# Side-chain edits in a minibinder against a plasmid stabilization system protein

The target is a plasmid stabilization system protein from Bacteroidota.

Target sequence: MTVLYTAWAKNQLREIYNYYKEIGSSKKGRKIRISIHKKVLKLKAFPFLGREEELLSVLGQGHRYIVEGQYKIIYRIIEDNVYITDIFDARRNPDLMMP

Starting binder sequence: SRARRERNQRLRKERLAAVDELKEQLEDAYNNASDKVKKAVRNIFILVLDIIGFALEEIEFIDDGSEDFEEVADEVVDLVKEAVKLFEESVAAN

Predicted structure:
Amino acid sequence: MTVLYTAWAKNQLREIYNYYKEIGSSKKGRKIRISIHKKVLKLKAFPFLGREEELLSVLGQGHRYIVEGQYKIIYRIIEDNVYITDIFDARRNPDLMMP
Amino acid sequence: SRARRERNQRLRKERLAAVDELKEQLEDAYNNASDKVKKAVRNIFILVLDIIGFALEEIEFIDDGSEDFEEVADEVVDLVKEAVKLFEESVAAN
Repeated sequence: MTVLYTAWAKNQLREIYNYYKEIGSSKKGRKIRISIHKKVLKLKAFPFLGREEELLSVLGQGHRYIVEGQYKIIYRIIEDNVYITDIFDARRNPDLMMP
Repeated sequence: SRARRERNQRLRKERLAAVDELKEQLEDAYNNASDKVKKAVRNIFILVLDIIGFALEEIEFIDDGSEDFEEVADEVVDLVKEAVKLFEESVAAN
């Protein structure tokens, strides 16, 4: 099983960095990003570790998520590939979640 | 303090060099693999390169005055070590 970030997910990691830098909490932003990477690496061995994402279930694409703090790491499995499609701030409007 | 800033500047150089060594290790393992193995592990290779890029950025931007510089930098290096080990296991499995 392979694991990849989509371009959108990589952009969200950049936005987490930018946000925490802007509010003077760069240390927290770094720890969150490190933890996200560690959890993403676990999906190689444990692709079903996350729960089904009910908010995207209407698409029928098998989206799942794992939680890191306020963030959901949204992913789907296509054949032998895990795609990280979003790193979604759960405090935001769920309509903004990227499938 | 000035002493903490100077210590952290030395630690930054050391941790960036450690990540660069891990990147070389990753690239050597990939480049030495057969064409069949390269095709099988290309995606995990890309993932680990992305993680290395984030790691270099994280270490570069820890504040020199940070009281926990070494702890944070070591966490980042350990993440890269874990990722490279996972890649090497993937190469061996193919």

All structures, and all judgments of whether an edit strengthens, weakens or preserves binding, are computed rather than measured.

## Trial 1: L47I

In the starting design, our first incumbent, L47 on binder helix 2 rests against the target's strand residues V3 and Y5. The L47I variant is predicted to bind less strongly. It has no reliable modelled pose, so we can only suspect that isoleucine, though similarly hydrophobic, branches in the wrong place for this surface.

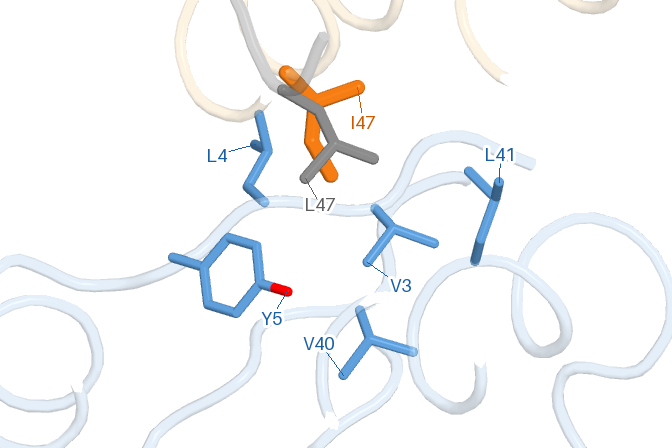
L47I near target V3 and Y5, with the old side chain gray, the new one orange and target residues blue. These views use one predicted model apiece and draw its polar contacts as dashes; the description keeps to bonds found in a majority of the models.

## Trial 2: V72D

V72, on binder helix 3, only grazes target R30. Per the model, V72D probably boosts affinity greatly, and the variant becomes the incumbent.

The aspartate lies against target K27 and R30 and forms salt bridges with both. Placing a negative charge beside these basic residues likely explains the gain. Elsewhere, binder F54 trades target L13 for I34, binder V76 reaches target R30, and binder L79 leaves target K38.

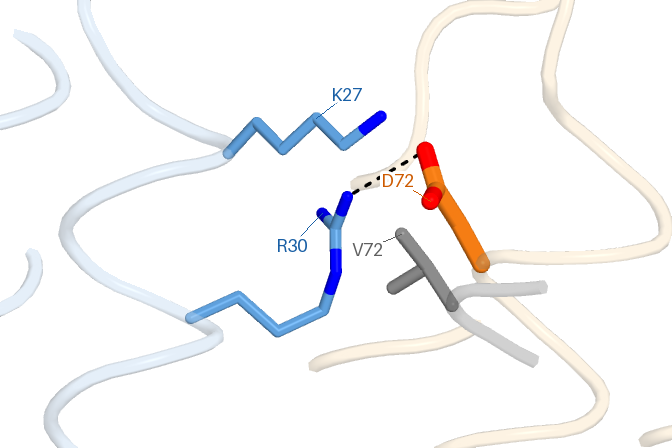
V72D with target K27 and R30.

## Trial 3: E58Y

E58, on binder helix 2, touches target R30 and forms a salt bridge with R33. The E58Y variant is expected to bind far less tightly than the incumbent. Its placement is uncertain, but a bulky neutral ring is plausibly a poor substitute for a carboxylate among arginines.

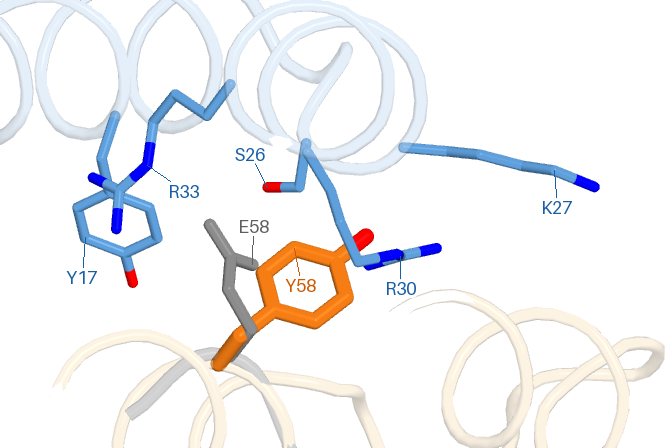
E58Y laid onto the earlier design's pose, with target R30 and R33.

## Trial 4: F54Y

F54, on binder helix 2, sits against the target's helical residues R33, I34 and H37. For F54Y, the predicted direction of binding is sharply downward. Tyrosine keeps target H37 and reaches L13, but loses R33 and I34. The added hydroxyl may be hard to accommodate, pushing the ring from its seat.

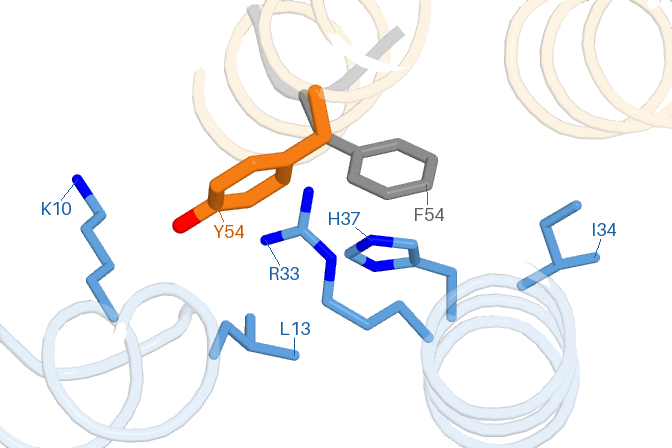
F54Y with target L13, R33, I34 and H37.

## Trial 5: D72E

Binder D72 pairs with target K27 and R30, and glutamate lengthens this side chain by a carbon. Our model suggests that D72E has little effect on recognition of the target, so D72 stays.

Glutamate touches both residues but keeps a salt bridge only with R30. Binder E57 also loses its bridge to target R14, and binder E75 its contact with target I34. Charge seems to matter more than exact length at position 72.

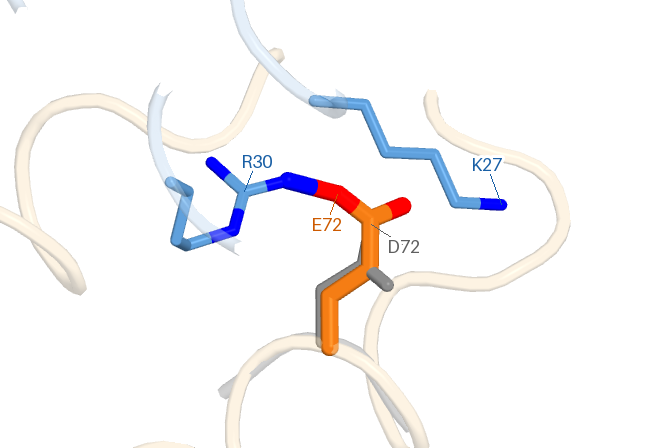
D72E beside target K27 and R30.

## Trial 6: A40H

A40, on binder helix 2, makes only glancing contact with target T2. The A40H variant is predicted to bind about as strongly as the incumbent, and is not adopted. Histidine hardly engages T2 either, suggesting a peripheral position with room to spare.

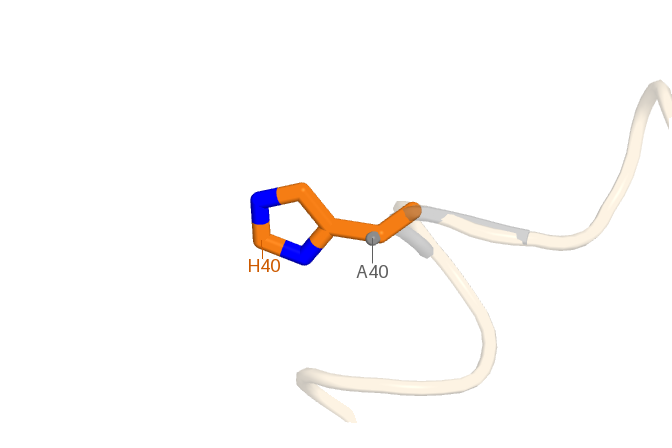
A40H, with no target residue close enough to draw.

## Trial 7: F61I

F61, on binder helix 2, leans on target Y17. Per the model, F61I probably lowers affinity greatly. Isoleucine still touches Y17. Binder E58 gains a salt bridge to target R30 and binder L79 regains target K38, while binder E57 loses target R14. These contacts do not explain so large a drop, though a flat aromatic ring may suit the tyrosine better.

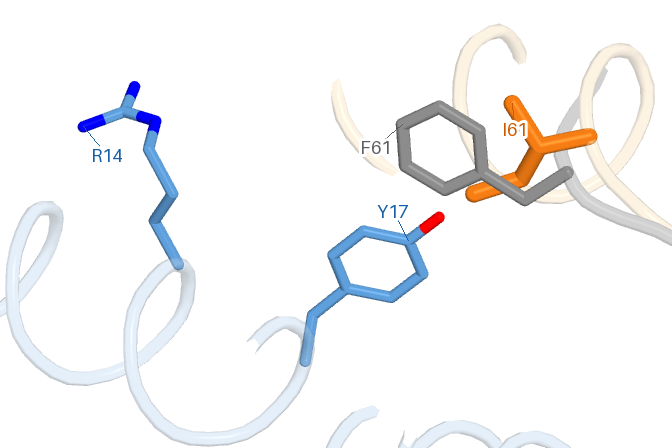
F61I with target R14 and Y17.

## Trial 8: F54Q

Glutamine now replaces the binder ring that lies against target R33, I34 and H37. The F54Q variant is expected to bind much less tightly than the incumbent. No dependable pose emerges, but a flexible polar amide presumably cannot reproduce phenylalanine's broad nonpolar face.

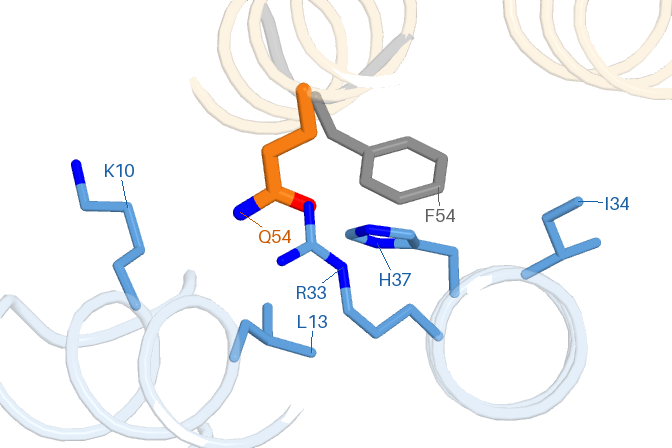
F54Q laid onto the earlier design's pose, with target R33, I34 and H37.

## Trial 9: N43T

N43, on binder helix 2, faces the target's strands, hydrogen bonding to T2 and N81 and touching T2 and L4. With N43T, predicted binding falls steeply.

Threonine preserves the interactions with target T2 and L4 but loses N81, while binder E57 gains a salt bridge to target R33. The missing hydrogen bond may contribute, as may threonine's branch at the beta carbon, which tends to sit poorly in helices.

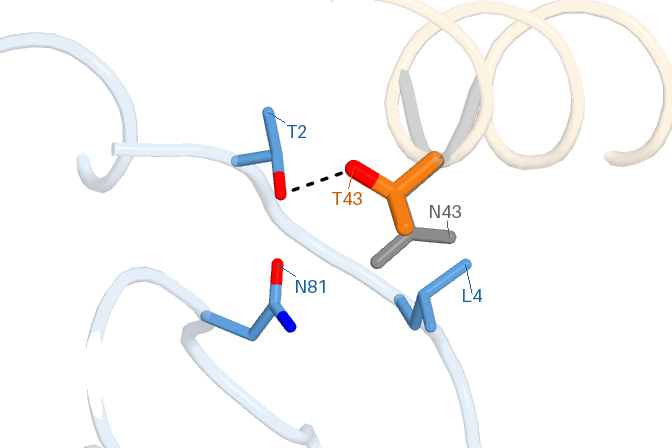
N43T with target T2, L4 and N81.

## Trial 10: N43V

Binder N43, the hydrogen bond partner of target T2 and N81, next becomes valine. Our model suggests that N43V severely hinders recognition. Valine touches only target T2 and makes no hydrogen bond. It shares threonine's branched shape and has no polar group, so both shape and chemistry probably count against it.

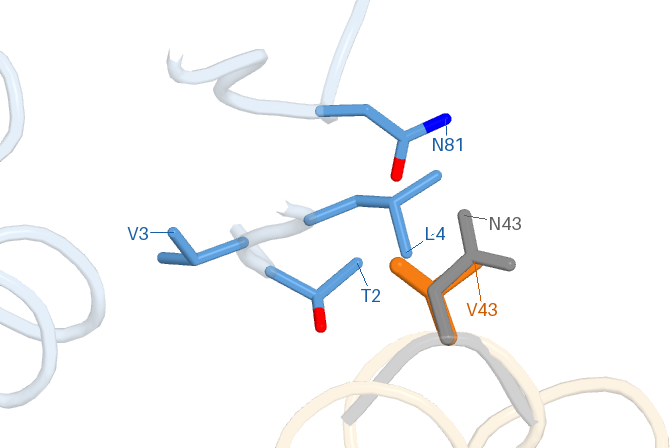
N43V near target T2, L4 and N81.

## Trial 11: D68G

D68, in a binder loop, forms a salt bridge with target K27. The D68G variant is predicted to bind far less strongly. Glycine makes no lasting contact with the target. The lost charge pair is the likely cause, and extra loop flexibility may add to the cost.

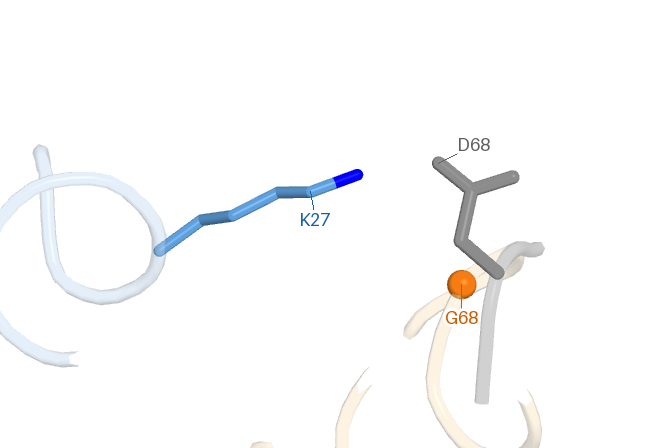
D68G with target K27.

## Trial 12: N43E

Here glutamate replaces binder N43, which contacts target T2, L4 and N81. Per the model, N43E probably lowers affinity. Glutamate still rests on T2 and L4, but the hydrogen bonds disappear. Its longer side chain ends in a carboxylate that cannot donate a hydrogen bond, which may make it a poorer match than the amide.

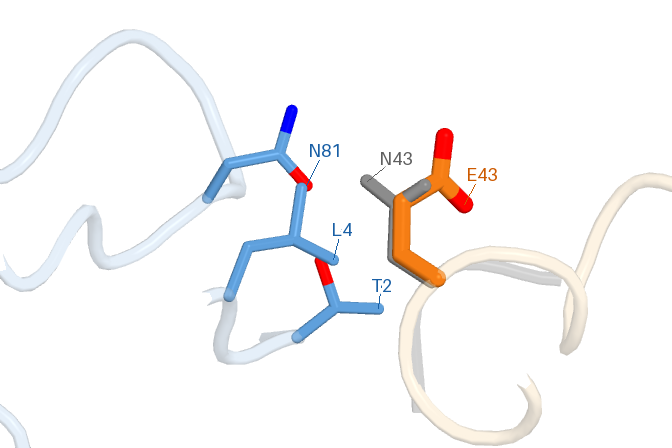
N43E beside target T2, L4 and N81.

## Trial 13: S90N

S90, on binder helix 3, hydrogen bonds to target K44. The S90N variant is expected to bind less tightly than the incumbent. Asparagine retains that bond. Farther away, binder F54 exchanges target I34 for K10 and L13, and binder E57 gains a salt bridge to target R33. The contacts offer no clear explanation.

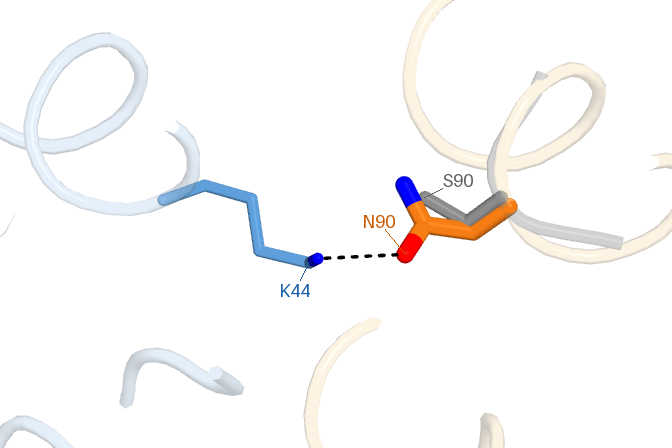
S90N with target K44.

## Trial 14: F54S

Serine takes the place of binder F54 against target R33, I34 and H37. The computed direction of binding for F54S is downward.

Serine hydrogen bonds to target R33 and H37 and still touches H37, but loses I34. Binder E57 gains a bridge to target R33, and binder V76 leaves target R30. The new polar interactions may partly offset the missing ring, which would explain a milder predicted loss than with tyrosine or glutamine.

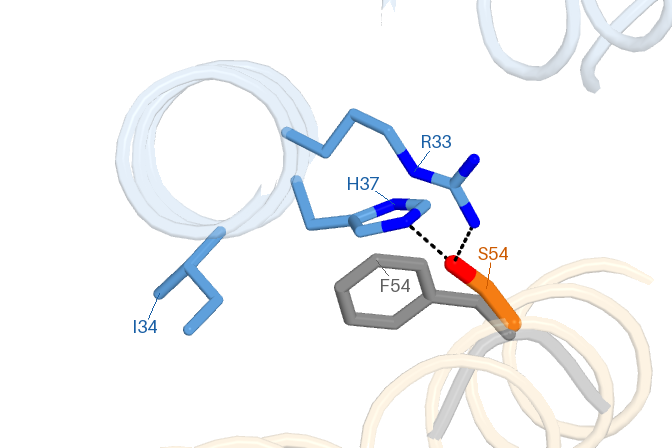
F54S with target R33, I34 and H37.

## Trial 15: N43S

Serine is also tried at binder N43, opposite target T2, L4 and N81. Our model suggests that N43S hinders recognition. Serine touches T2 and L4 without hydrogen bonding, perhaps for lack of reach. Every replacement here loses the bond to target N81, but the beta-branched ones fare worst, pointing to both polar geometry and shape.

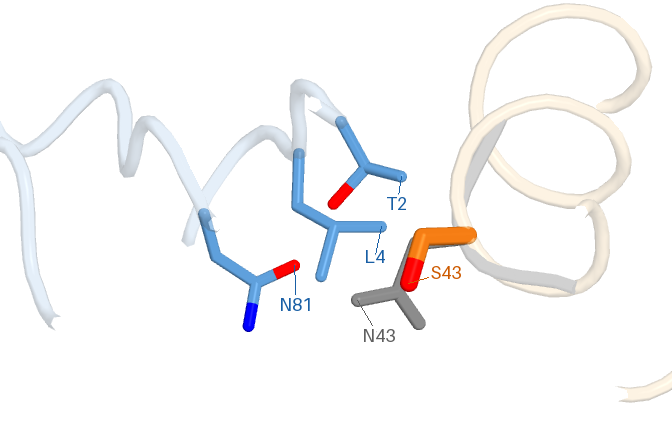
N43S near target T2, L4 and N81.

## Trial 16: I44D

I44, on binder helix 2, lies against the target's K44. The I44D variant is predicted to bind more strongly, and becomes the incumbent.

Aspartate keeps that contact and adds a salt bridge to the lysine. It also touches target T2 and hydrogen bonds to the backbone of target V3. These interactions apparently outweigh the packing lost between binder I62, E82 and L86 and target R30, L41 and K44, respectively.

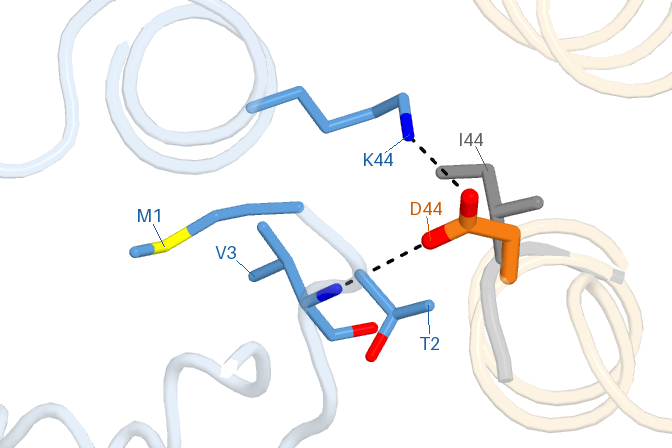
I44D with target T2, V3 and K44.

## The design with V72D and I44D

The best design of the series carries V72D and I44D. It is predicted to bind far more strongly than the start, and its interface is modelled with confidence.

Final sequence: SRARRERNQRLRKERLAAVDELKEQLEDAYNNASDKVKKAVRNDFILVLDIIGFALEEIEFIDDGSEDFEEDADEVVDLVKEAVKLFEESVAAN

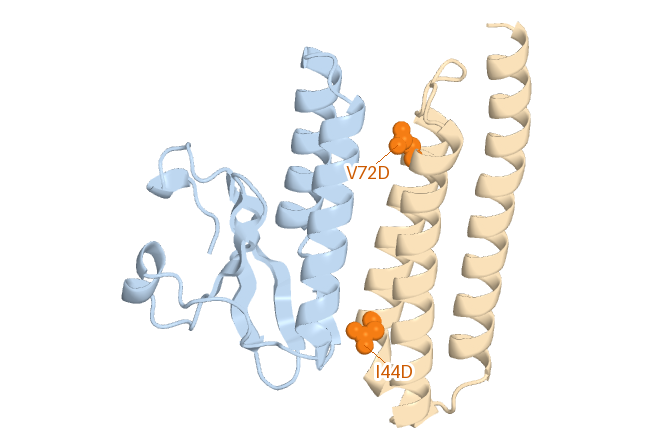
The whole final complex, with the target pale blue, the binder pale orange and the side chains changed by V72D and I44D as orange spheres.

## What this target wants from a binder

The predictions favor acidic side chains facing the target's lysines and arginines. Binder D44 pairs with target K44, binder E58 with target R30 and R33, and binder D68 with target K27. At binder position 72, either aspartate or glutamate suits target K27 and R30.

Shape matters alongside charge. The predictions favor phenylalanine at binder position 54, against target R33, I34 and H37, and at 61, against target Y17. Along the target's strands they prefer leucine at binder position 47 and asparagine at 43, although in the final model that asparagine hydrogen bonds only to target T2. Serine is preferred to asparagine at binder position 90, while position 40 accepts alanine or histidine.

The changes to avoid, by these predictions, are removing the acids at binder positions 58 and 68, introducing beta-branched residues at 43, 47 or 61, and placing polar groups at 54, even a single hydroxyl on the ring.